Substitutions in a minibinder against a TatD family hydrolase

The target is a TatD family hydrolase from Actinomycetes.

Target sequence: MGETGLDYFRTGPEGMAAQERSFRRHIAIAKEHGKALVIHDREAHDDVLRVLAEEGAPETVVFHCYSGDAAMAKICAERGYYMSFAGNVTFKNAQPLRDALAVAPLDLVLVETDAPFLTPAPYRGRPNAPYLIPLTLRAMAEVKGVPEDTLATAVAANTARVFGY

Starting binder sequence: RPKNYTITNKPDDAPGGPNVTRKATATFKDGRVATLYVSKSGIVYIDLEDPDGKPLRPAELHADLSHLPRRERIREARRELEEFARYAQ

Modelled complex:
Amino acid sequence: MGETGLDYFRTGPEGMAAQERSFRRHIAIAKEHGKALVIHDREAHDDVLRVLAEEGAPETVVFHCYSGDAAMAKICAERGYYMSFAGNVTFKNAQPLRDALAVAPLDLVLVETDAPFLTPAPYRGRPNAPYLIPLTLRAMAEVKGVPEDTLATAVAANTARVFGY
Amino acid sequence: RPKNYTITNKPDDAPGGPNVTRKATATFKDGRVATLYVSKSGIVYIDLEDPDGKPLRPAELHADLSHLPRRERIREARRELEEFARYAQ
Repeated sequence: MGETGLDYFRTGPEGMAAQERSFRRHIAIAKEHGKALVIHDREAHDDVLRVLAEEGAPETVVFHCYSGDAAMAKICAERGYYMSFAGNVTFKNAQPLRDALAVAPLDLVLVETDAPFLTPAPYRGRPNAPYLIPLTLRAMAEVKGVPEDTLATAVAANTARVFGY
Repeated sequence: RPKNYTITNKPDDAPGGPNVTRKATATFKDGRVATLYVSKSGIVYIDLEDPDGKPLRPAELHADLSHLPRRERIREARRELEEFARYAQ
């Protein structure tokens, strides 16, 4: 299943209705085929959560490059949705994103790169690459209050569960 | 170190996006353009396009400034674009 969801970043009311129809269709397809639903959500948190509840979410839901706050993360946790974090979780002005990570259950946390962008601190002045993921993991482990190896193991297990490794 | 980009602080309306506005651009010497957006909720997004205007990646969250007064958000958002441009050059 490719990416779906709602992006109100540049969408007016007419486009929002079209996006919602497409999102509902993708939810139905994911349930029919037993596929993970990877969600793109930008400026549309409440509507994404509402539509998932109205349609009944598929077994596996992933918020790609999670951008919600702690309140949304608690809802995601209650519903069993995975939350994937990128290097921006390390940014100085991303405390609400770290607060969301802090409340997210460890068994629902994923990590991703957005290379060549969103390079984790302290290397923000350099292009991002997959080999920098350990820096993001280290920062995430500090937020979660767990050893780095514990976080890495949990993320690897979550990734395998979600994507079928 | 010399800058390989120029910042233009122009308030343009964001196309088709009632929740965001364009606050600045960074134009790189190689022709890439980064555009800074700030949403009504205080989220900072930065995209990047190649010289032909093709997106190199979608705009993604760079900061959550919802805790700041609106006037301070613009100042901090512009600092985010400058920081992005320095490492992207």

Every structure and outcome here is computed, so each verdict comes from a prediction and none from an experiment.

Against the starting design, E60D/E83V likely loses on binding. The binder's E60 sits in its fifth strand, near the like-charged target residue D114, and aspartate keeps that charge. Helix residue E83 forms a salt bridge with the target's R124, which valine cannot do. Losing that pairing may matter, but the variant cannot be placed reliably on the target, so its contacts are unknown.

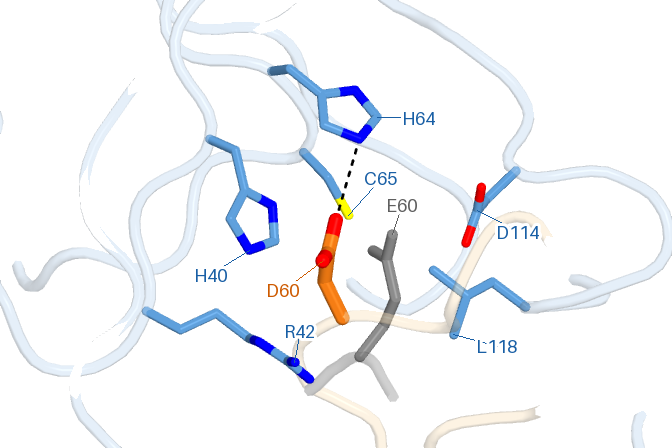
E60D among target residues including R42, D114 and L118, with the old side chain gray, the new one orange and the target blue. Here and below, any dashes link polar atoms that lie close in one sampled model; the text goes by what most predictions agree on, which may be fewer bonds.

The N19Y/E83K variant is predicted to leave this binder less able to bind the target. Binder loop residue N19 only grazes the target's Y8, and tyrosine needs more room. Lysine at 83 would turn the attraction to target R124 into repulsion. Either could be responsible, and no dependable model of the complex emerges.

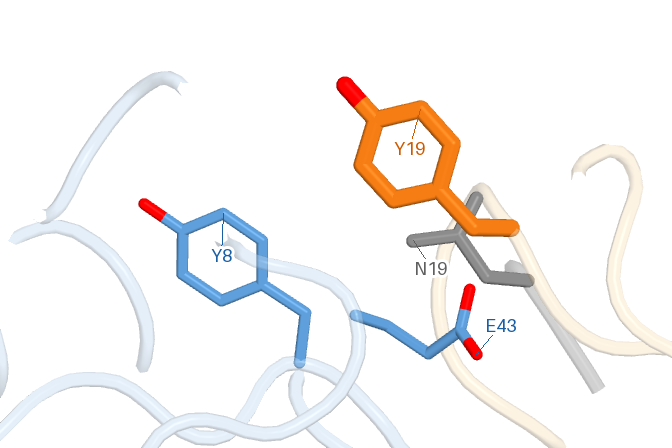
N19Y beside the target's Y8 and E43.

If E60K/Y87N goes ahead, the working design, still the starting sequence, is expected to remain the better binder. Lysine at 60 might seem a good partner for the target's D114, but asparagine at 87 removes a helix ring that rests against target G125 and R126. The variant's placement is uncertain, so we cannot tell whether a new charge pair forms.

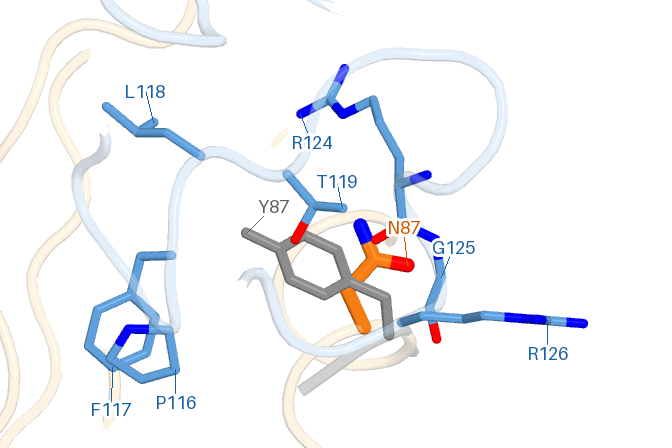
Y87N overlaid on the working design's pose, near target residues including F117, R124, G125 and R126.

For the Y45F/L61A variant, the modelled interface binds worse. The binder's Y45, in the fourth strand, lies against target F9, R42 and E43 and hydrogen-bonds to E43. Phenylalanine keeps the ring but lacks the hydroxyl. Binder L61 touches target S67 and makes a backbone hydrogen bond to N88, and alanine would fill less space there. Both plausibly loosen the fit, though the prediction settles on no clear arrangement.

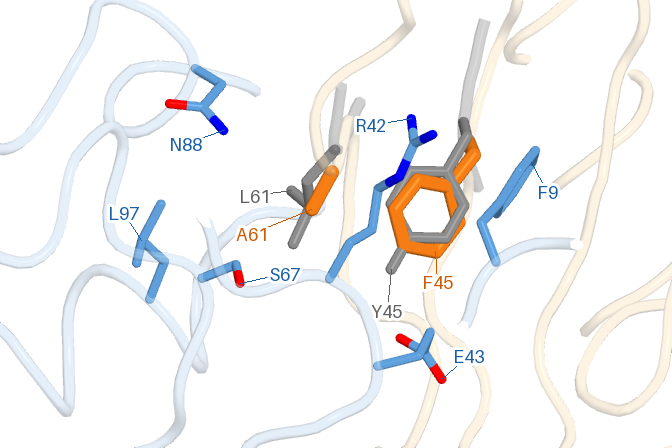
Y45F and L61A with target residues including F9, R42, E43, S67 and N88.

For the L61W/Y87Q variant, the predicted strength of binding grows greatly. Where leucine touched the target's S67 and bonded to N88 through the backbone, tryptophan spreads across N88, F91 and A94. Glutamine at 87 gives up the tyrosine's contacts and only brushes target R124.

The neighbours shift too. Binder P58 and E60 settle against target F117, E60 leaves the like charge of D114, and binder S39 rests against target E43. Binder R57 loses its salt bridge to D114 and its contact with F117. The broad tryptophan ring, well suited to a partly nonpolar patch, is the likelier source of the gain, although it is not tested alone. This becomes the working design.

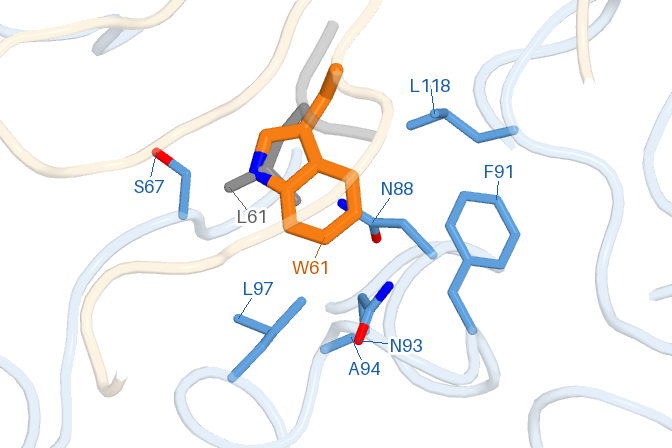
L61W among target residues including S67, N88, F91 and A94.

Against the new working design, W61L/D64N likely loses on binding by a wide margin. Leucine withdraws the large ring from the target's N88, F91 and A94. Binder D64 pairs backbone to backbone with target N93 and touches P96, both of which asparagine could also do. That points toward the missing tryptophan, but there is no trustworthy complex to confirm it.

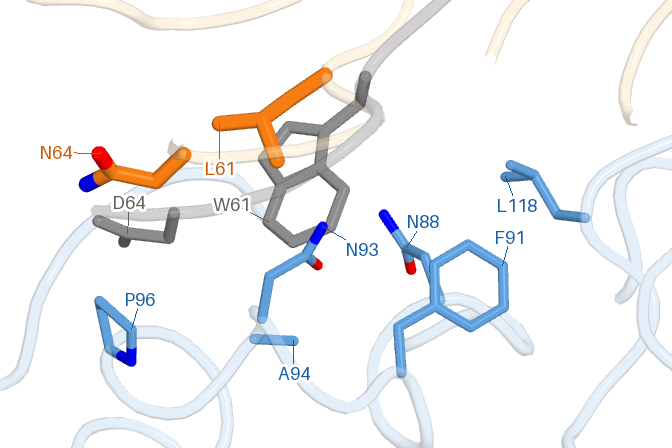
W61L and D64N near target residues including N88, F91, N93, A94 and P96.

The Y37S/E60K variant is predicted to leave the binder far less able to bind the target. In the binder's third strand, Y37 covers target F9 and R10 and hydrogen-bonds to R10. Serine keeps a hydroxyl but is probably too short for that job. Lysine also reverses the charge at 60, which now lies against target F117. The variant finds no convincing position, and the blame cannot be divided.

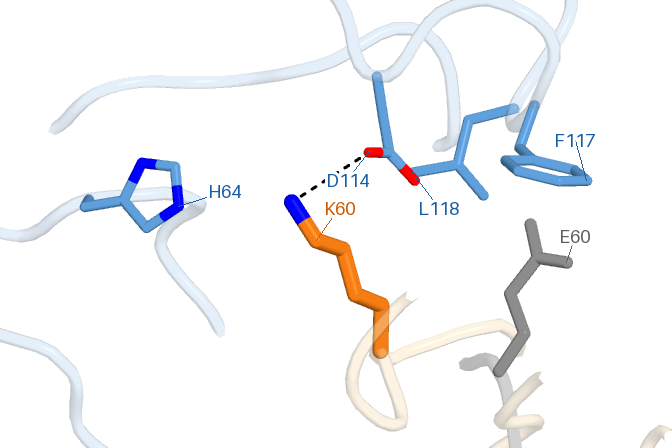
E60K beside the target's H64, D114, F117 and L118.

If A59Y/W61V goes ahead, the working design is expected to be much the better binder. Binder loop residue A59 sits against target F9 and makes a backbone hydrogen bond to R42, so tyrosine may crowd a close approach. Valine at 61 is too small to span the target's N88, F91 and A94. Both explanations rest on the old contacts, since the new complex is poorly defined.

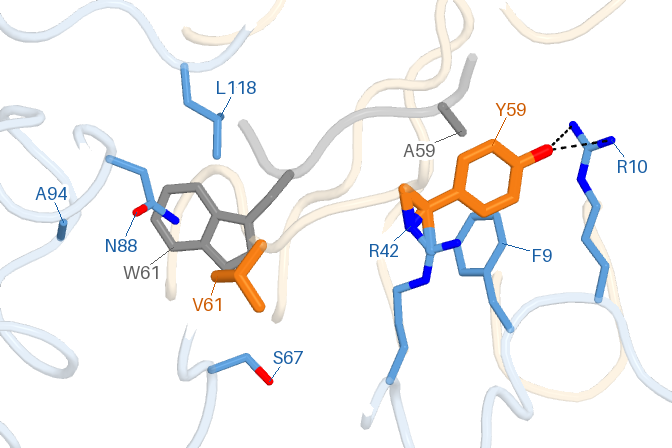
A59Y and W61V with target residues including F9, R42, N88 and A94.

For the D64N/Q87Y variant, the modelled interface binds better. Like aspartate, N64 pairs with the backbone of target N93 and touches P96. The restored Y87 lies along target R124 and G125, where glutamine hardly made contact. Elsewhere on the helix, binder E76 gains a salt bridge to target K92 and a contact with N93, and binder E80 gains a salt bridge to R124.

A tyrosine ring offers a flat surface to both arginine and exposed glycine backbone, so it may seat the helix better, though removing the charge at 64 could also contribute. Both substitutions join W61 in the working design.

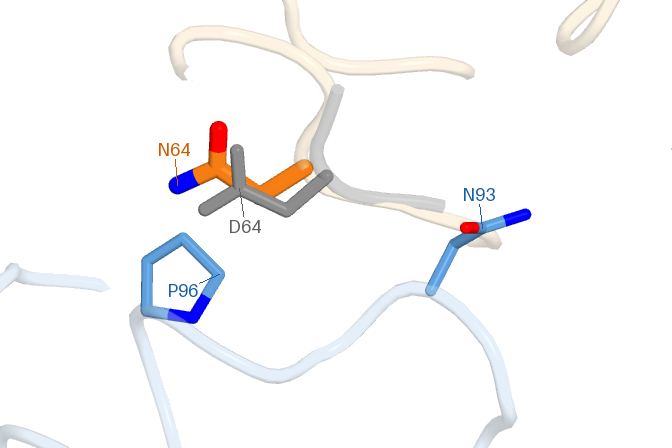
D64N beside the target's N93 and P96.

For the P18T/T21N variant, the predicted strength of binding stays about the same. Binder loop residue P18 rests on target R10 and T11, while threonine keeps the T11 contact and hydrogen-bonds to its backbone. Binder strand position 21 makes no lasting contact with either side chain. The new bond may simply offset the lost R10 contact, and the working design is unchanged.

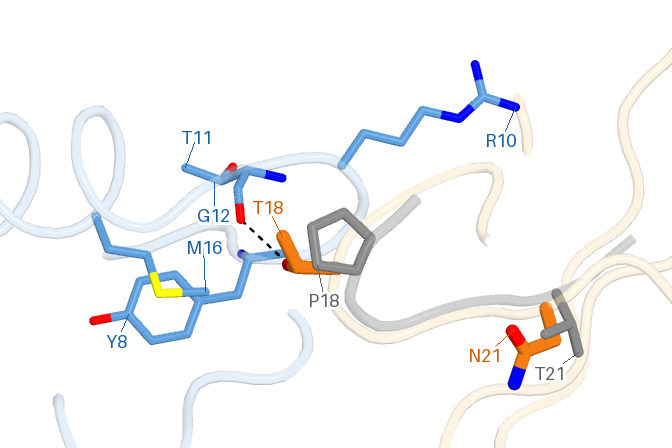
P18T and T21N near target residues including R10, T11 and G12.

Against the working design, P18T/R73I likely loses heavily on binding. This time T18 touches target G12 in place of R10 and T11. Neither arginine nor isoleucine at helix position 73 holds on to the target, yet nearby E76 loses its salt bridge to target K92 and its hydrogen bond and contact with N93. Binder E60 gains contacts with target L118, and binder H62 with R124. Since the previous design tolerates P18T, an indirect effect of R73I on the helix is a reasonable suspicion.

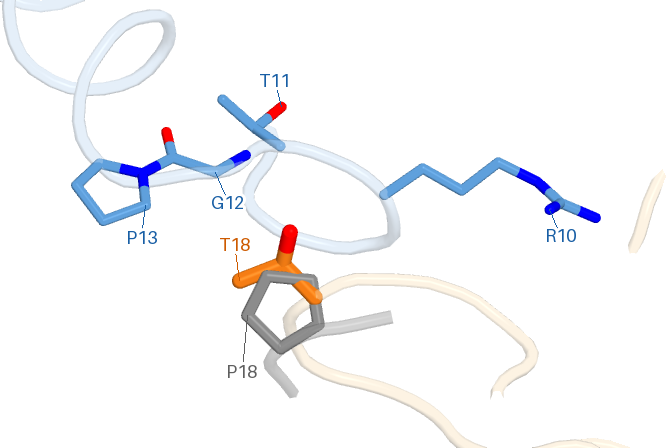
P18T alongside the target's R10, T11, G12 and P13.

The P18Y/E60L variant is predicted to leave the binder much less able to bind the target. Tyrosine at 18 leaves target R10 and stretches over T11, G12, P13 and M16, while leucine at 60 keeps F117 and adds L118. Binder G16 gains a backbone hydrogen bond to R10, and binder R57 returns to F117. However, binder D47 loses its salt bridge with R10. That loss may outweigh the added surface, though the contacts do not fully explain so large a drop.

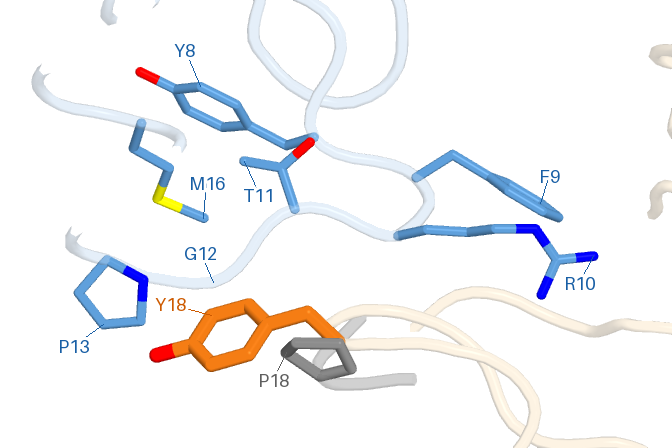
P18Y with target residues including R10, T11, G12, P13 and M16.

If N19Y/N64P goes ahead, the working design is expected to stay far ahead as a binder. Binder N19 now hydrogen-bonds to the backbone of target Y8, a bond that tyrosine is unlikely to reproduce. Proline has no backbone NH and fits strands poorly, so at 64 it could disrupt the pairing with target N93. The model cannot locate this variant with any certainty.

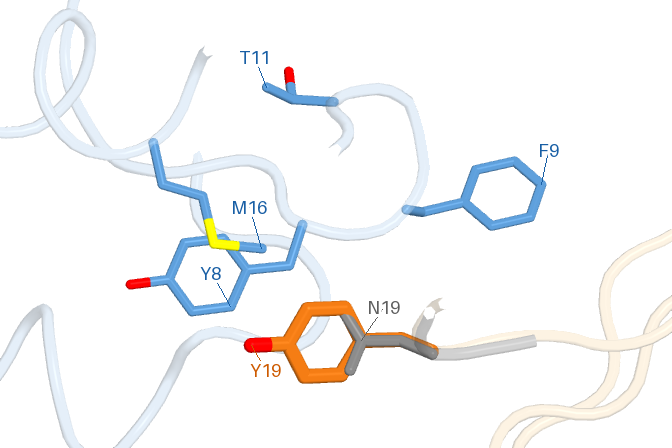
N19Y near the target's Y8, F9, T11 and M16.

For the Y45R/E60K variant, the modelled interface binds far worse. Arginine at 45 could in principle pair with the target's E43, but it removes the ring from F9 and brings positive charge close to R42. Lysine at 60 adds another positive charge beside target F117. No reliable complex results, and as lysine at 60 has accompanied earlier losses, arginine cannot take all the blame.

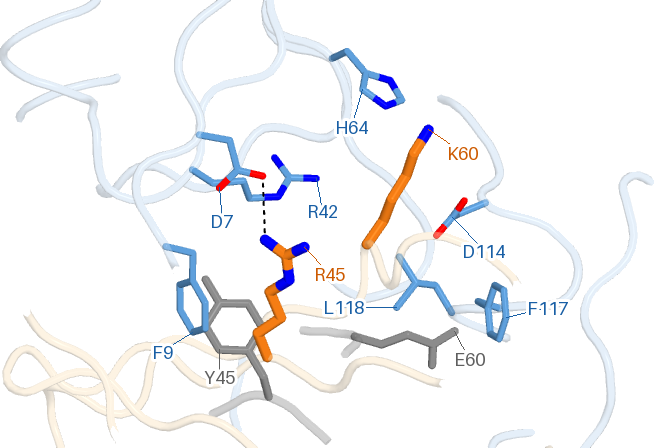
Y45R and E60K among target residues including F9, R42, D114 and F117.

For the Y45I/E80M variant, the predicted strength of binding shrinks sharply. Isoleucine has neither the flat ring that meets target F9 and R42 nor a hydroxyl for E43. Methionine cannot replace binder E80's hydrogen bond to target N93 or its salt bridge to R124. The binding geometry is unresolved, but losses with phenylalanine, arginine and isoleucine all fit a preference for tyrosine at 45.

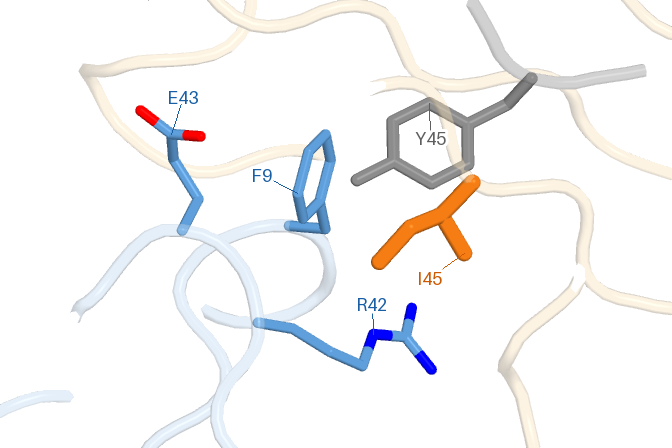
Y45I beside the target's F9, R42 and E43.

Against the working design, P58F/E80R likely loses badly on binding. Binder P58 rests on target F117, and phenylalanine would add bulk while freeing a loop that proline constrains. Arginine at 80 would face the like charge of target R124. Either could unsettle the interface, and the prediction offers no firm placement to distinguish them.

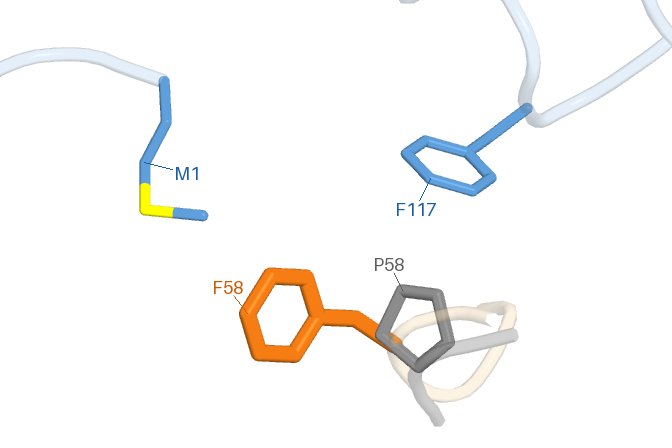
P58F overlaid on the working design's pose, with the target's M1 and F117.

The P18T/A88T variant is predicted to leave the binder better able to bind the target. T18 only skims target F9 and R10, where proline rested on R10 and T11. Helix position 88 of the binder has no persistent target contact before or after, and binder E80 loses its salt bridge to target R124. These contacts do not explain the gain. P18T has now accompanied a tie, a loss and a win, so it cannot be credited by itself. Both substitutions are kept.

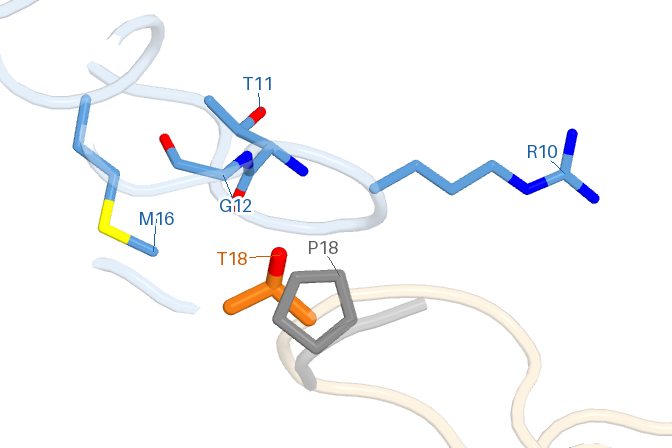
P18T near the target's R10, T11, G12 and M16.

This design is the best overall. It carries P18T/L61W/D64N/A88T, has a confidently modelled interface, and is predicted to bind far better than the start.

Final binder sequence: RPKNYTITNKPDDAPGGTNVTRKATATFKDGRVATLYVSKSGIVYIDLEDPDGKPLRPAEWHANLSHLPRRERIREARRELEEFARYTQ

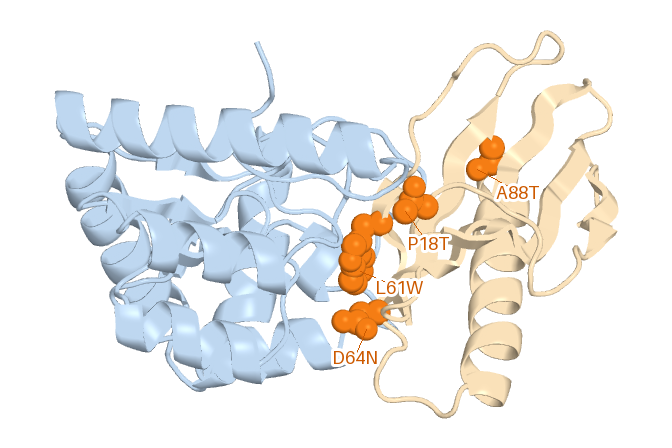
The final complex, with the target pale blue, the binder pale orange and the side chains that differ from the start as orange spheres.

Because the substitutions come in pairs, the preference at any one position is an inference. Around the target's F9, R10, R42 and E43, the predictions favor tyrosines at binder positions 37 and 45, each supplying a ring and a hydrogen bond. They are supported by an acid at 47 for R10, serines at 39 and 41 for E43, a small residue at 59, and asparagine at 19 for the backbone of Y8.

Along the binder's fifth strand and the loop before it, the predictions favor tryptophan at 61 over target N88, F91 and A94, a residue at 64 whose backbone can pair with N93, and proline at 58 and glutamate at 60 against F117. On the helix they favor glutamates at 76 and 80 for target K92 and N93, and tyrosine at 87 along R124 and G125.

The predictions argue against shrinking 61, replacing the tyrosines at 37 and 45, putting proline at 64, placing positive charge at 60, 80 or 83, and adding bulky rings at 18, 19, 58 or 59. Extra contact alone does not ensure better predicted binding, and positions away from the target, such as 73 and 88, may still matter.